# Nanobody variants against a putative pyridoxamine 5'-phosphate oxidase domain

A tryptophan in a loop marked the site, between a set of strands and a leucine-rich helix. The target was a protein containing a putative pyridoxamine 5'-phosphate oxidase domain, and the binder was a nanobody. All structures and outcomes here were computed predictions, plausible but unchecked by experiment.

Target sequence: MDETPTARLGAGKYLLITSYRRNGTGVDTPVWVVADGDALGVWTVADSWKVKRIRNRSDVRIAPCDVRGNPLGEAVEATAEICDAATTARYRRLIARKYGLVGRLTLLGSRLRRGTEGTVGIRLTPKAARSA

Starting nanobody: EVKLVESGGGLVQPGGSLRLSCAASGRSFSTYIFGWYRQTPGKQRDLVAGITPEGGAVYGDSVKGRFTISRDNTKNTVYLQMNSLKPEDTAVYYCAAARPRKPDIYSFDYWGQGTQVTVSS

Residues were numbered sequentially along each chain, not by an antibody scheme. At the start, the binder's CDR1, CDR2 and framework met the target helix, while CDR3 also reached the strands and the loop's Trp32. Each mutation was made on the running best.

Design 1. Binder glutamate 54, in CDR2, was mutated to alanine. The glutamate had rested on target Leu112 and formed a salt bridge with target Arg113. By the prediction, the binder probably held the target just as tightly, and the mutation was not kept. Alanine retained the leucine contact but lost the bridge, while binder Thr52 gained target Leu108. The bridge may have contributed little, or the new packing may have offset its loss.

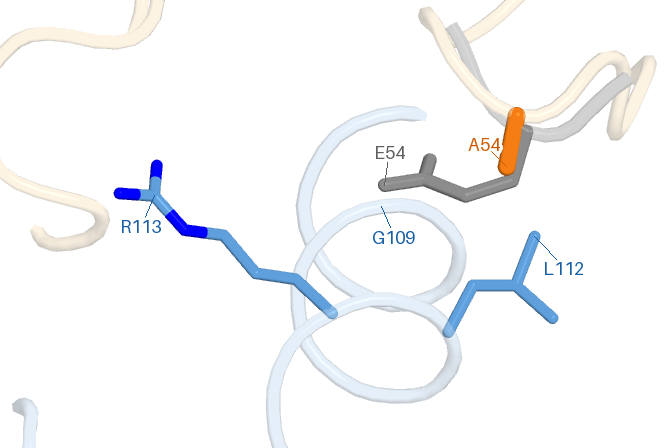
Binder glutamate 54 (gray) to alanine (orange), with target Gly109, Leu112 and Arg113 in blue. The close-ups each come from a single predicted structure, whose polar contacts are dashed; the text counts only contacts that most of the models share.

Design 2. Binder phenylalanine 108, a CDR3 residue that grazed target Leu105, became leucine. The predicted effect on binding was unfavorable. Leucine made no lasting target contact, although binder Glu54 gained packing against target Arg113. The larger ring may have supported CDR3 beside the helix.

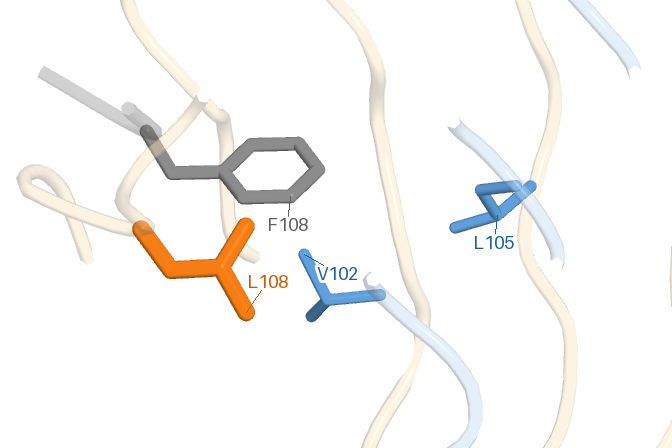
Binder phenylalanine 108 to leucine, with target Val102 and Leu105.

Design 3. Binder alanine 57, in CDR2 and marginally touching target Leu108, became glycine. Compared with the running best, this binder showed no change in predicted affinity. The faint contact remained, suggesting that the methyl group had added little.

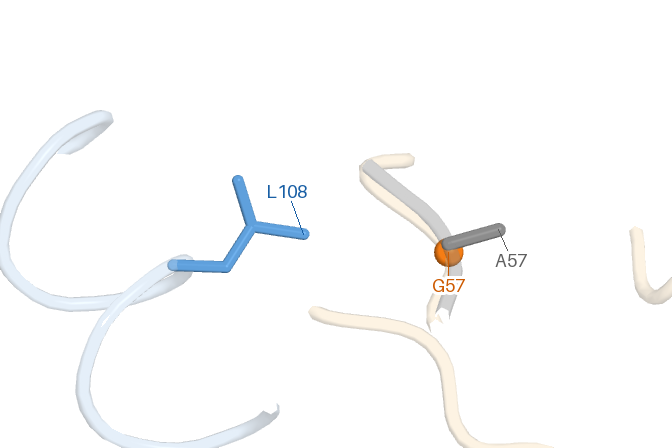
Binder alanine 57 to glycine, with target Leu108.

Design 4. Binder tyrosine 59, a CDR2 residue brushing target Leu101 and Arg104, was mutated to phenylalanine. In our computational screen, this was predicted to leave binding unchanged. Phenylalanine brushed the same residues, so the hydroxyl appeared dispensable.

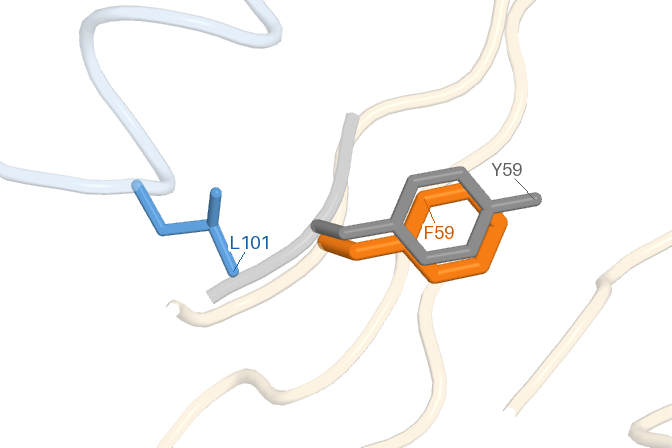
Binder tyrosine 59 to phenylalanine, with target Leu101.

Design 5. Binder glycine 50, in CDR2 and just within reach of target Leu105, became methionine. Against the target, this form was predicted to perform far worse than the running best. No reliable bound arrangement emerged, so its contacts could not be read. A long side chain probably had no room where the helix lay across the binder.

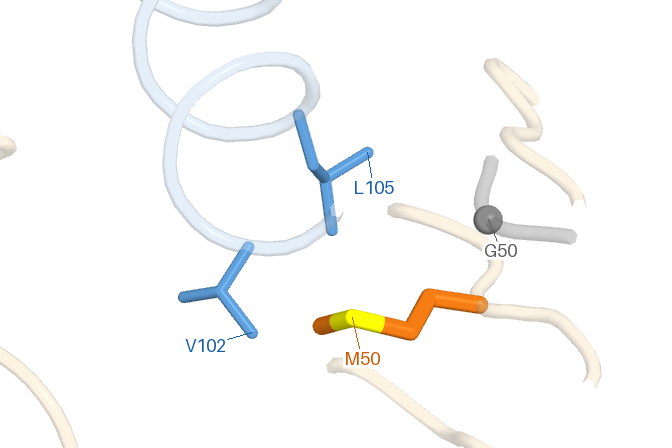
Binder glycine 50 to methionine, with target Val102 and Leu105.

Design 6. Binder proline 53, a CDR2 residue without persistent target contact, became tryptophan. The modelled binder probably held the target less tightly. Tryptophan reached target Gly109 and Arg113, but binder Thr52 traded target Gly109 for Leu108 and Leu112, and binder Glu54 lost target Leu112. The bulky ring, or the loss of proline's rigidity, seemed to unsettle its neighbours.

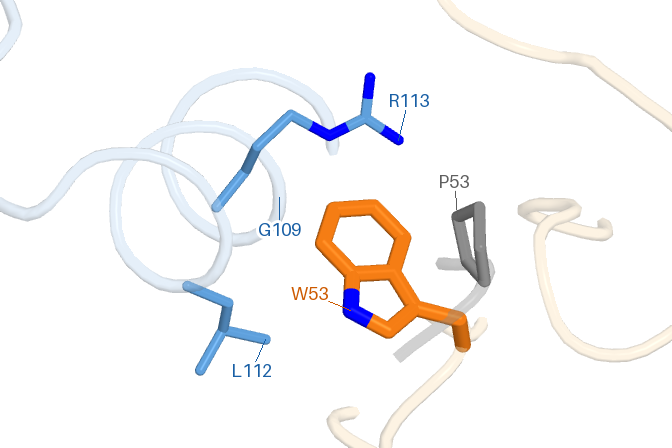
Binder proline 53 to tryptophan, with target Gly109, Leu112 and Arg113.

Design 7. Binder tyrosine 59, lightly touching target Leu101 and Arg104, was mutated to lysine. The computed effect on binding was neutral. Lysine kept the same glancing contacts. Together with the phenylalanine result, this suggested a peripheral position that needed neither hydroxyl nor ring.

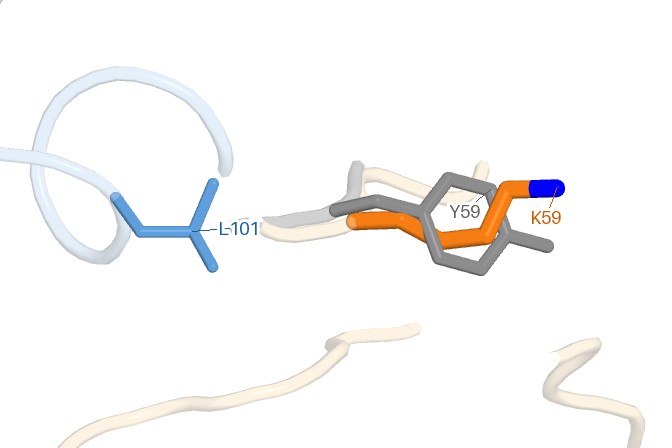
Binder tyrosine 59 to lysine, with target Leu101.

Design 8. Binder threonine 52, in CDR2 and seated against target Gly109, became histidine. Relative to the running best, this binder showed a loss of predicted affinity. Histidine still met the glycine, and binder Glu54 gained packing against target Arg113. These contacts did not explain the loss, though the ring may have fitted the helix less comfortably than compact threonine.

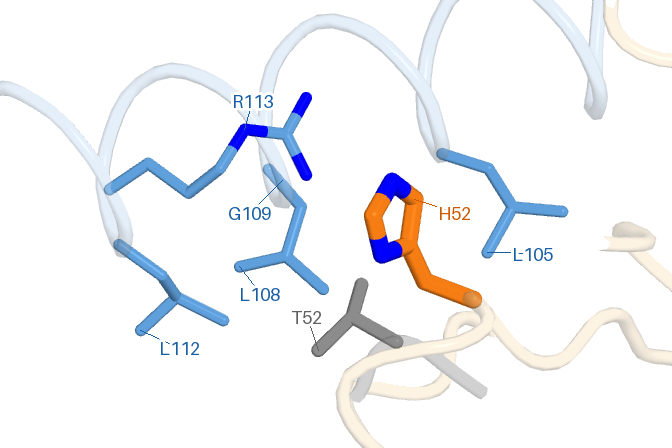
Binder threonine 52 to histidine, with target Leu105, Leu108, Gly109, Leu112 and Arg113.

Design 9. Binder aspartate 104, in CDR3, was mutated to arginine. The aspartate had packed against and hydrogen-bonded to target Thr44, hydrogen-bonded to the backbone of target Val45, and formed a salt bridge with target Lys50. The screen predicted essentially unchanged binding. Arginine gave up that network and only skimmed target Thr29, Pro30, Val31 and Thr106. The contacts left this tolerance unexplained, although polar bonds often barely repay the cost of shedding water.

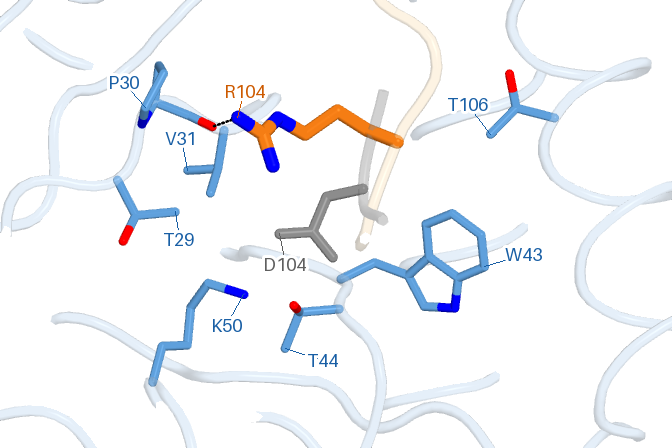
Binder aspartate 104 to arginine, with target Thr29, Pro30, Val31, Trp43, Thr44, Lys50 and Thr106.

Design 10. Binder glycine 56, in CDR2 and grazing target Leu108 and Leu112, became histidine. Against the target, the histidine form was predicted to fare worse than the running best. It settled against target Leu112, while binder Thr52 lost target Gly109. The added side chain may have propped the loop away from the helix.

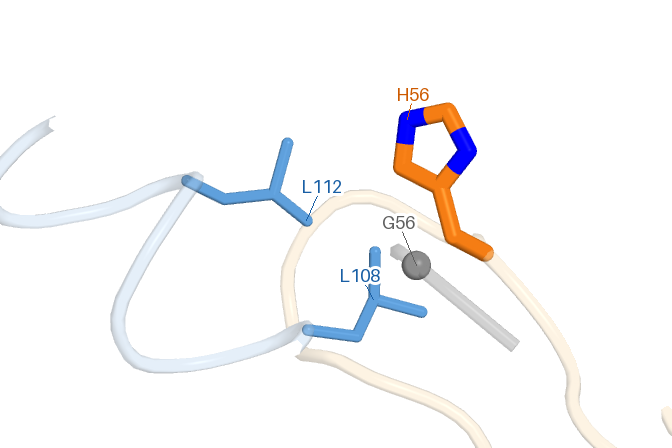
Binder glycine 56 to histidine, with target Leu108 and Leu112.

Design 11. Binder glycine 56, with the same faint contacts, was mutated to leucine. In the model, this probably left the binder holding the target far less tightly. Leucine pressed against target Leu108 and Leu112, but binder Thr52 again lost target Gly109. Matching hydrophobic chemistry apparently could not replace the close approach or backbone shape that glycine allowed.

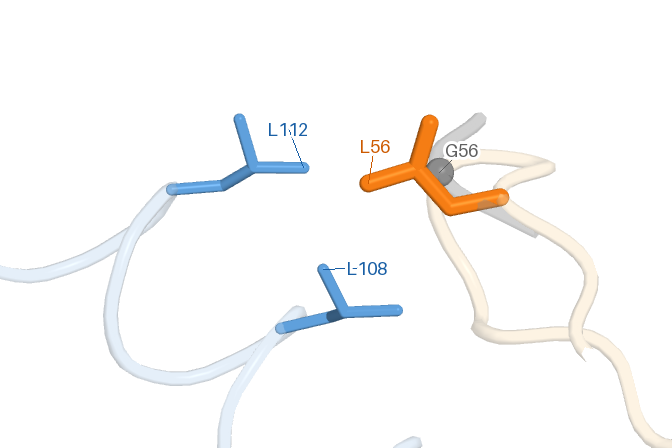
Binder glycine 56 to leucine, with target Leu108 and Leu112.

Design 12. The starting nanobody was still the running best when its tyrosine 106, a CDR3 residue lying against target Leu105 and Thr106, became leucine. The predicted effect on binding was favorable, and this design became the running best. Leucine kept those contacts and added target Trp32 and Val102. A branched, nonpolar side chain likely fitted between the target's loop and helix better than the longer, hydroxyl-tipped ring.

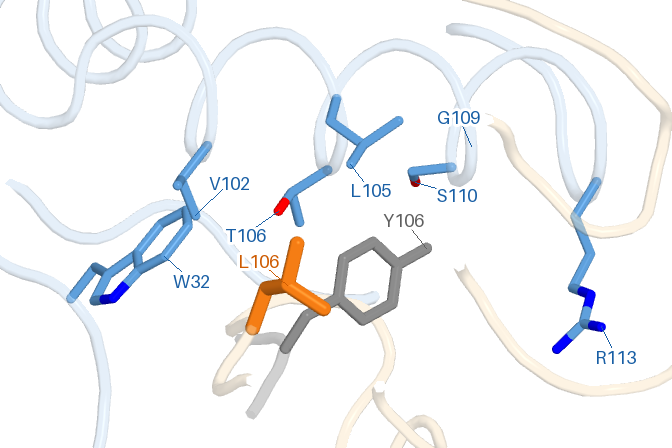
Binder tyrosine 106 to leucine, with target Trp32, Val102, Leu105, Thr106, Gly109, Ser110 and Arg113.

Design 13. Binder glycine 50, in slight contact with target Leu105, became aspartate. Compared with the running best, this binder showed a large loss of predicted affinity. As with methionine, it could not be placed reliably on the target. Two such different side chains pointed to a lack of space, perhaps compounded here by a charge facing a hydrophobic surface.

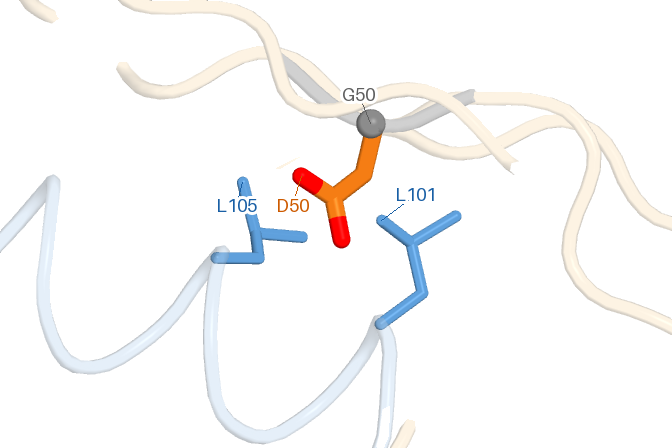
Binder glycine 50 to aspartate, laid onto the earlier design's pose, with target Leu101 and Leu105.

Design 14. Binder isoleucine 105, a CDR3 residue that rested on target Val31 in the running best, was mutated to threonine. Our screen predicted no change in binding. Threonine contacted target Tyr14, Val31 and Trp32. Its similar branched shape may have sufficed despite its greater polarity.

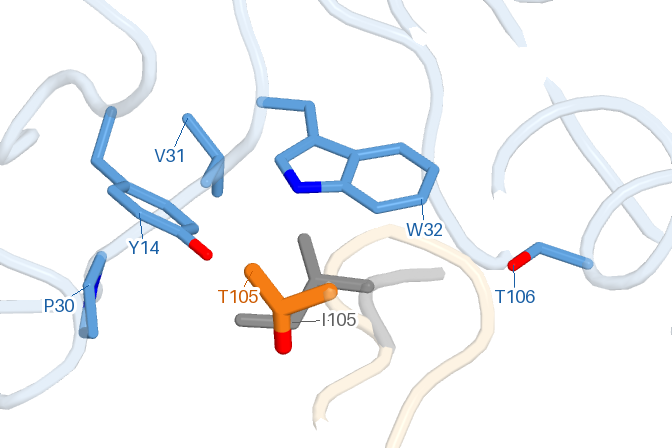
Binder isoleucine 105 to threonine, with target Tyr14, Pro30, Val31, Trp32 and Thr106.

Design 15. Binder isoleucine 105, still against target Val31, became valine. The valine form was predicted to perform on a par with the running best. It too met target Tyr14, Val31 and Trp32, suggesting that this patch did not need isoleucine's extra carbon.

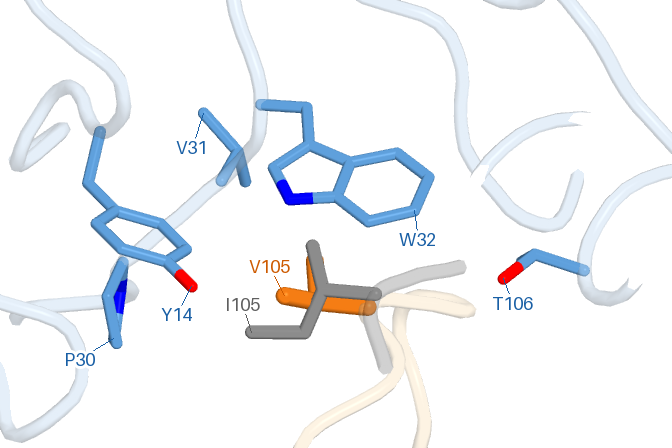
Binder isoleucine 105 to valine, with target Tyr14, Pro30, Val31, Trp32 and Thr106.

Design 16. Binder isoleucine 33, in CDR1 and packed against target Leu105, was mutated to tyrosine. The modelled binder probably held the target more tightly, and the mutation was carried forward alongside binder Leu106. Tyrosine spanned target Leu105 and Gly109, and binder Phe108 now rested on target Leu105 as well. Glycine leaves an open patch on a helix, which the flat ring likely covered better than isoleucine could.

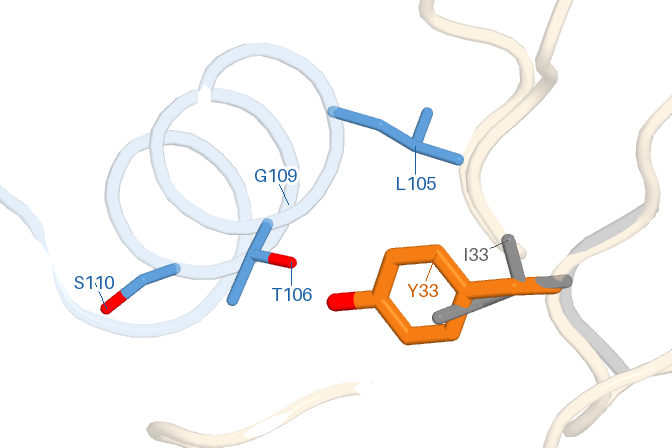
Binder isoleucine 33 to tyrosine, with target Leu105, Thr106, Gly109 and Ser110.

Design 17. Binder isoleucine 105, now touching target Tyr14, Val31 and Trp32, became phenylalanine. No effect on binding was predicted, so isoleucine stayed. The ring kept those partners and added target Pro30 and Val67. Along with threonine and valine, it suggested an accommodating surface where wider contact brought no net benefit.

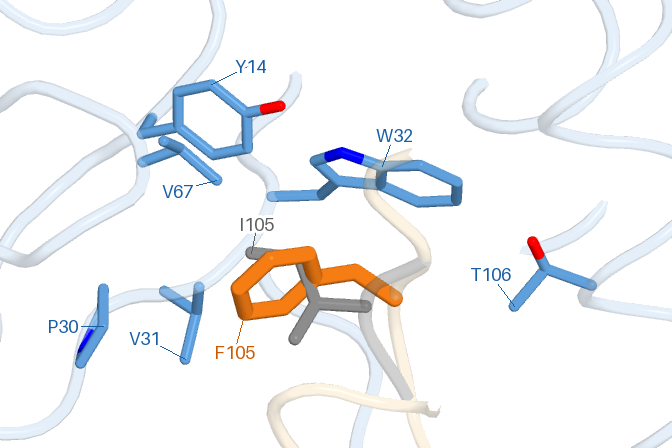
Binder isoleucine 105 to phenylalanine, with target Tyr14, Pro30, Val31, Trp32, Val67 and Thr106.

Design 18. Binder proline 103, in CDR3 and resting against target Val45 and Arg114, was mutated to glycine. Compared with the running best, this binder showed a gain in predicted affinity, and the mutation was kept. Glycine only brushed target Thr29, Pro30, Val31, Thr44 and Lys50, but binder Arg101 gained packing against target Val67, as did binder Asp104 against target Val45. A freer backbone probably let these neighbours settle closer.

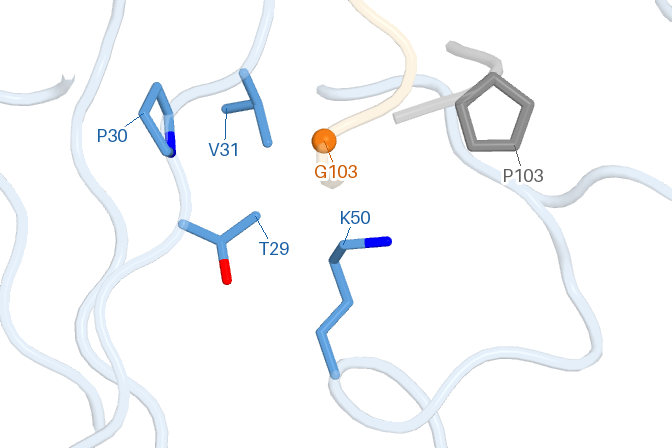
Binder proline 103 to glycine, with the old binder laid onto the new pose beside target Thr29, Pro30, Val31 and Lys50.

Design 18 was the best overall, combining isoleucine 33 to tyrosine, proline 103 to glycine and tyrosine 106 to leucine. It was predicted to bind far better than the start, and its interface was modelled with confidence.

Final nanobody: EVKLVESGGGLVQPGGSLRLSCAASGRSFSTYYFGWYRQTPGKQRDLVAGITPEGGAVYGDSVKGRFTISRDNTKNTVYLQMNSLKPEDTAVYYCAAARPRKGDILSFDYWGQGTQVTVSS

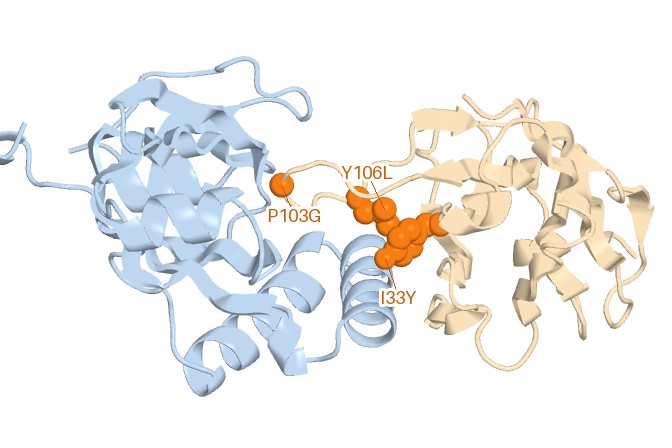
The final complex, with the target pale blue, the binder pale orange and the side chains that differ from the start as orange spheres.

The predictions favored a binder that covered the target's hydrophobic helix closely, especially around its Leu105. They preferred an aromatic tyrosine at binder position 33, reaching target Gly109, and an aliphatic leucine at binder position 106, linking the helix to target Trp32. On the binder, phenylalanine was also preferred to leucine at 108, and compact threonine to histidine at 52. Binder Leu47 and Val58 completed the nonpolar face but were never varied.

Toward the target's strands, the predictions favored a flexible glycine at binder position 103. Binder position 105 accepted small branched or aromatic side chains, and positions 57 and 59 tolerated the mutations tried. The salt bridges of binder Glu54 and Asp104 remained in the final model, yet each had been removed separately without predicted cost.

The changes to avoid were mostly added bulk in the binder's CDR2: a large ring at 52 or 53 and, above all, side chains in place of Gly50 or Gly56, where the predictions favored leaving room for the helix.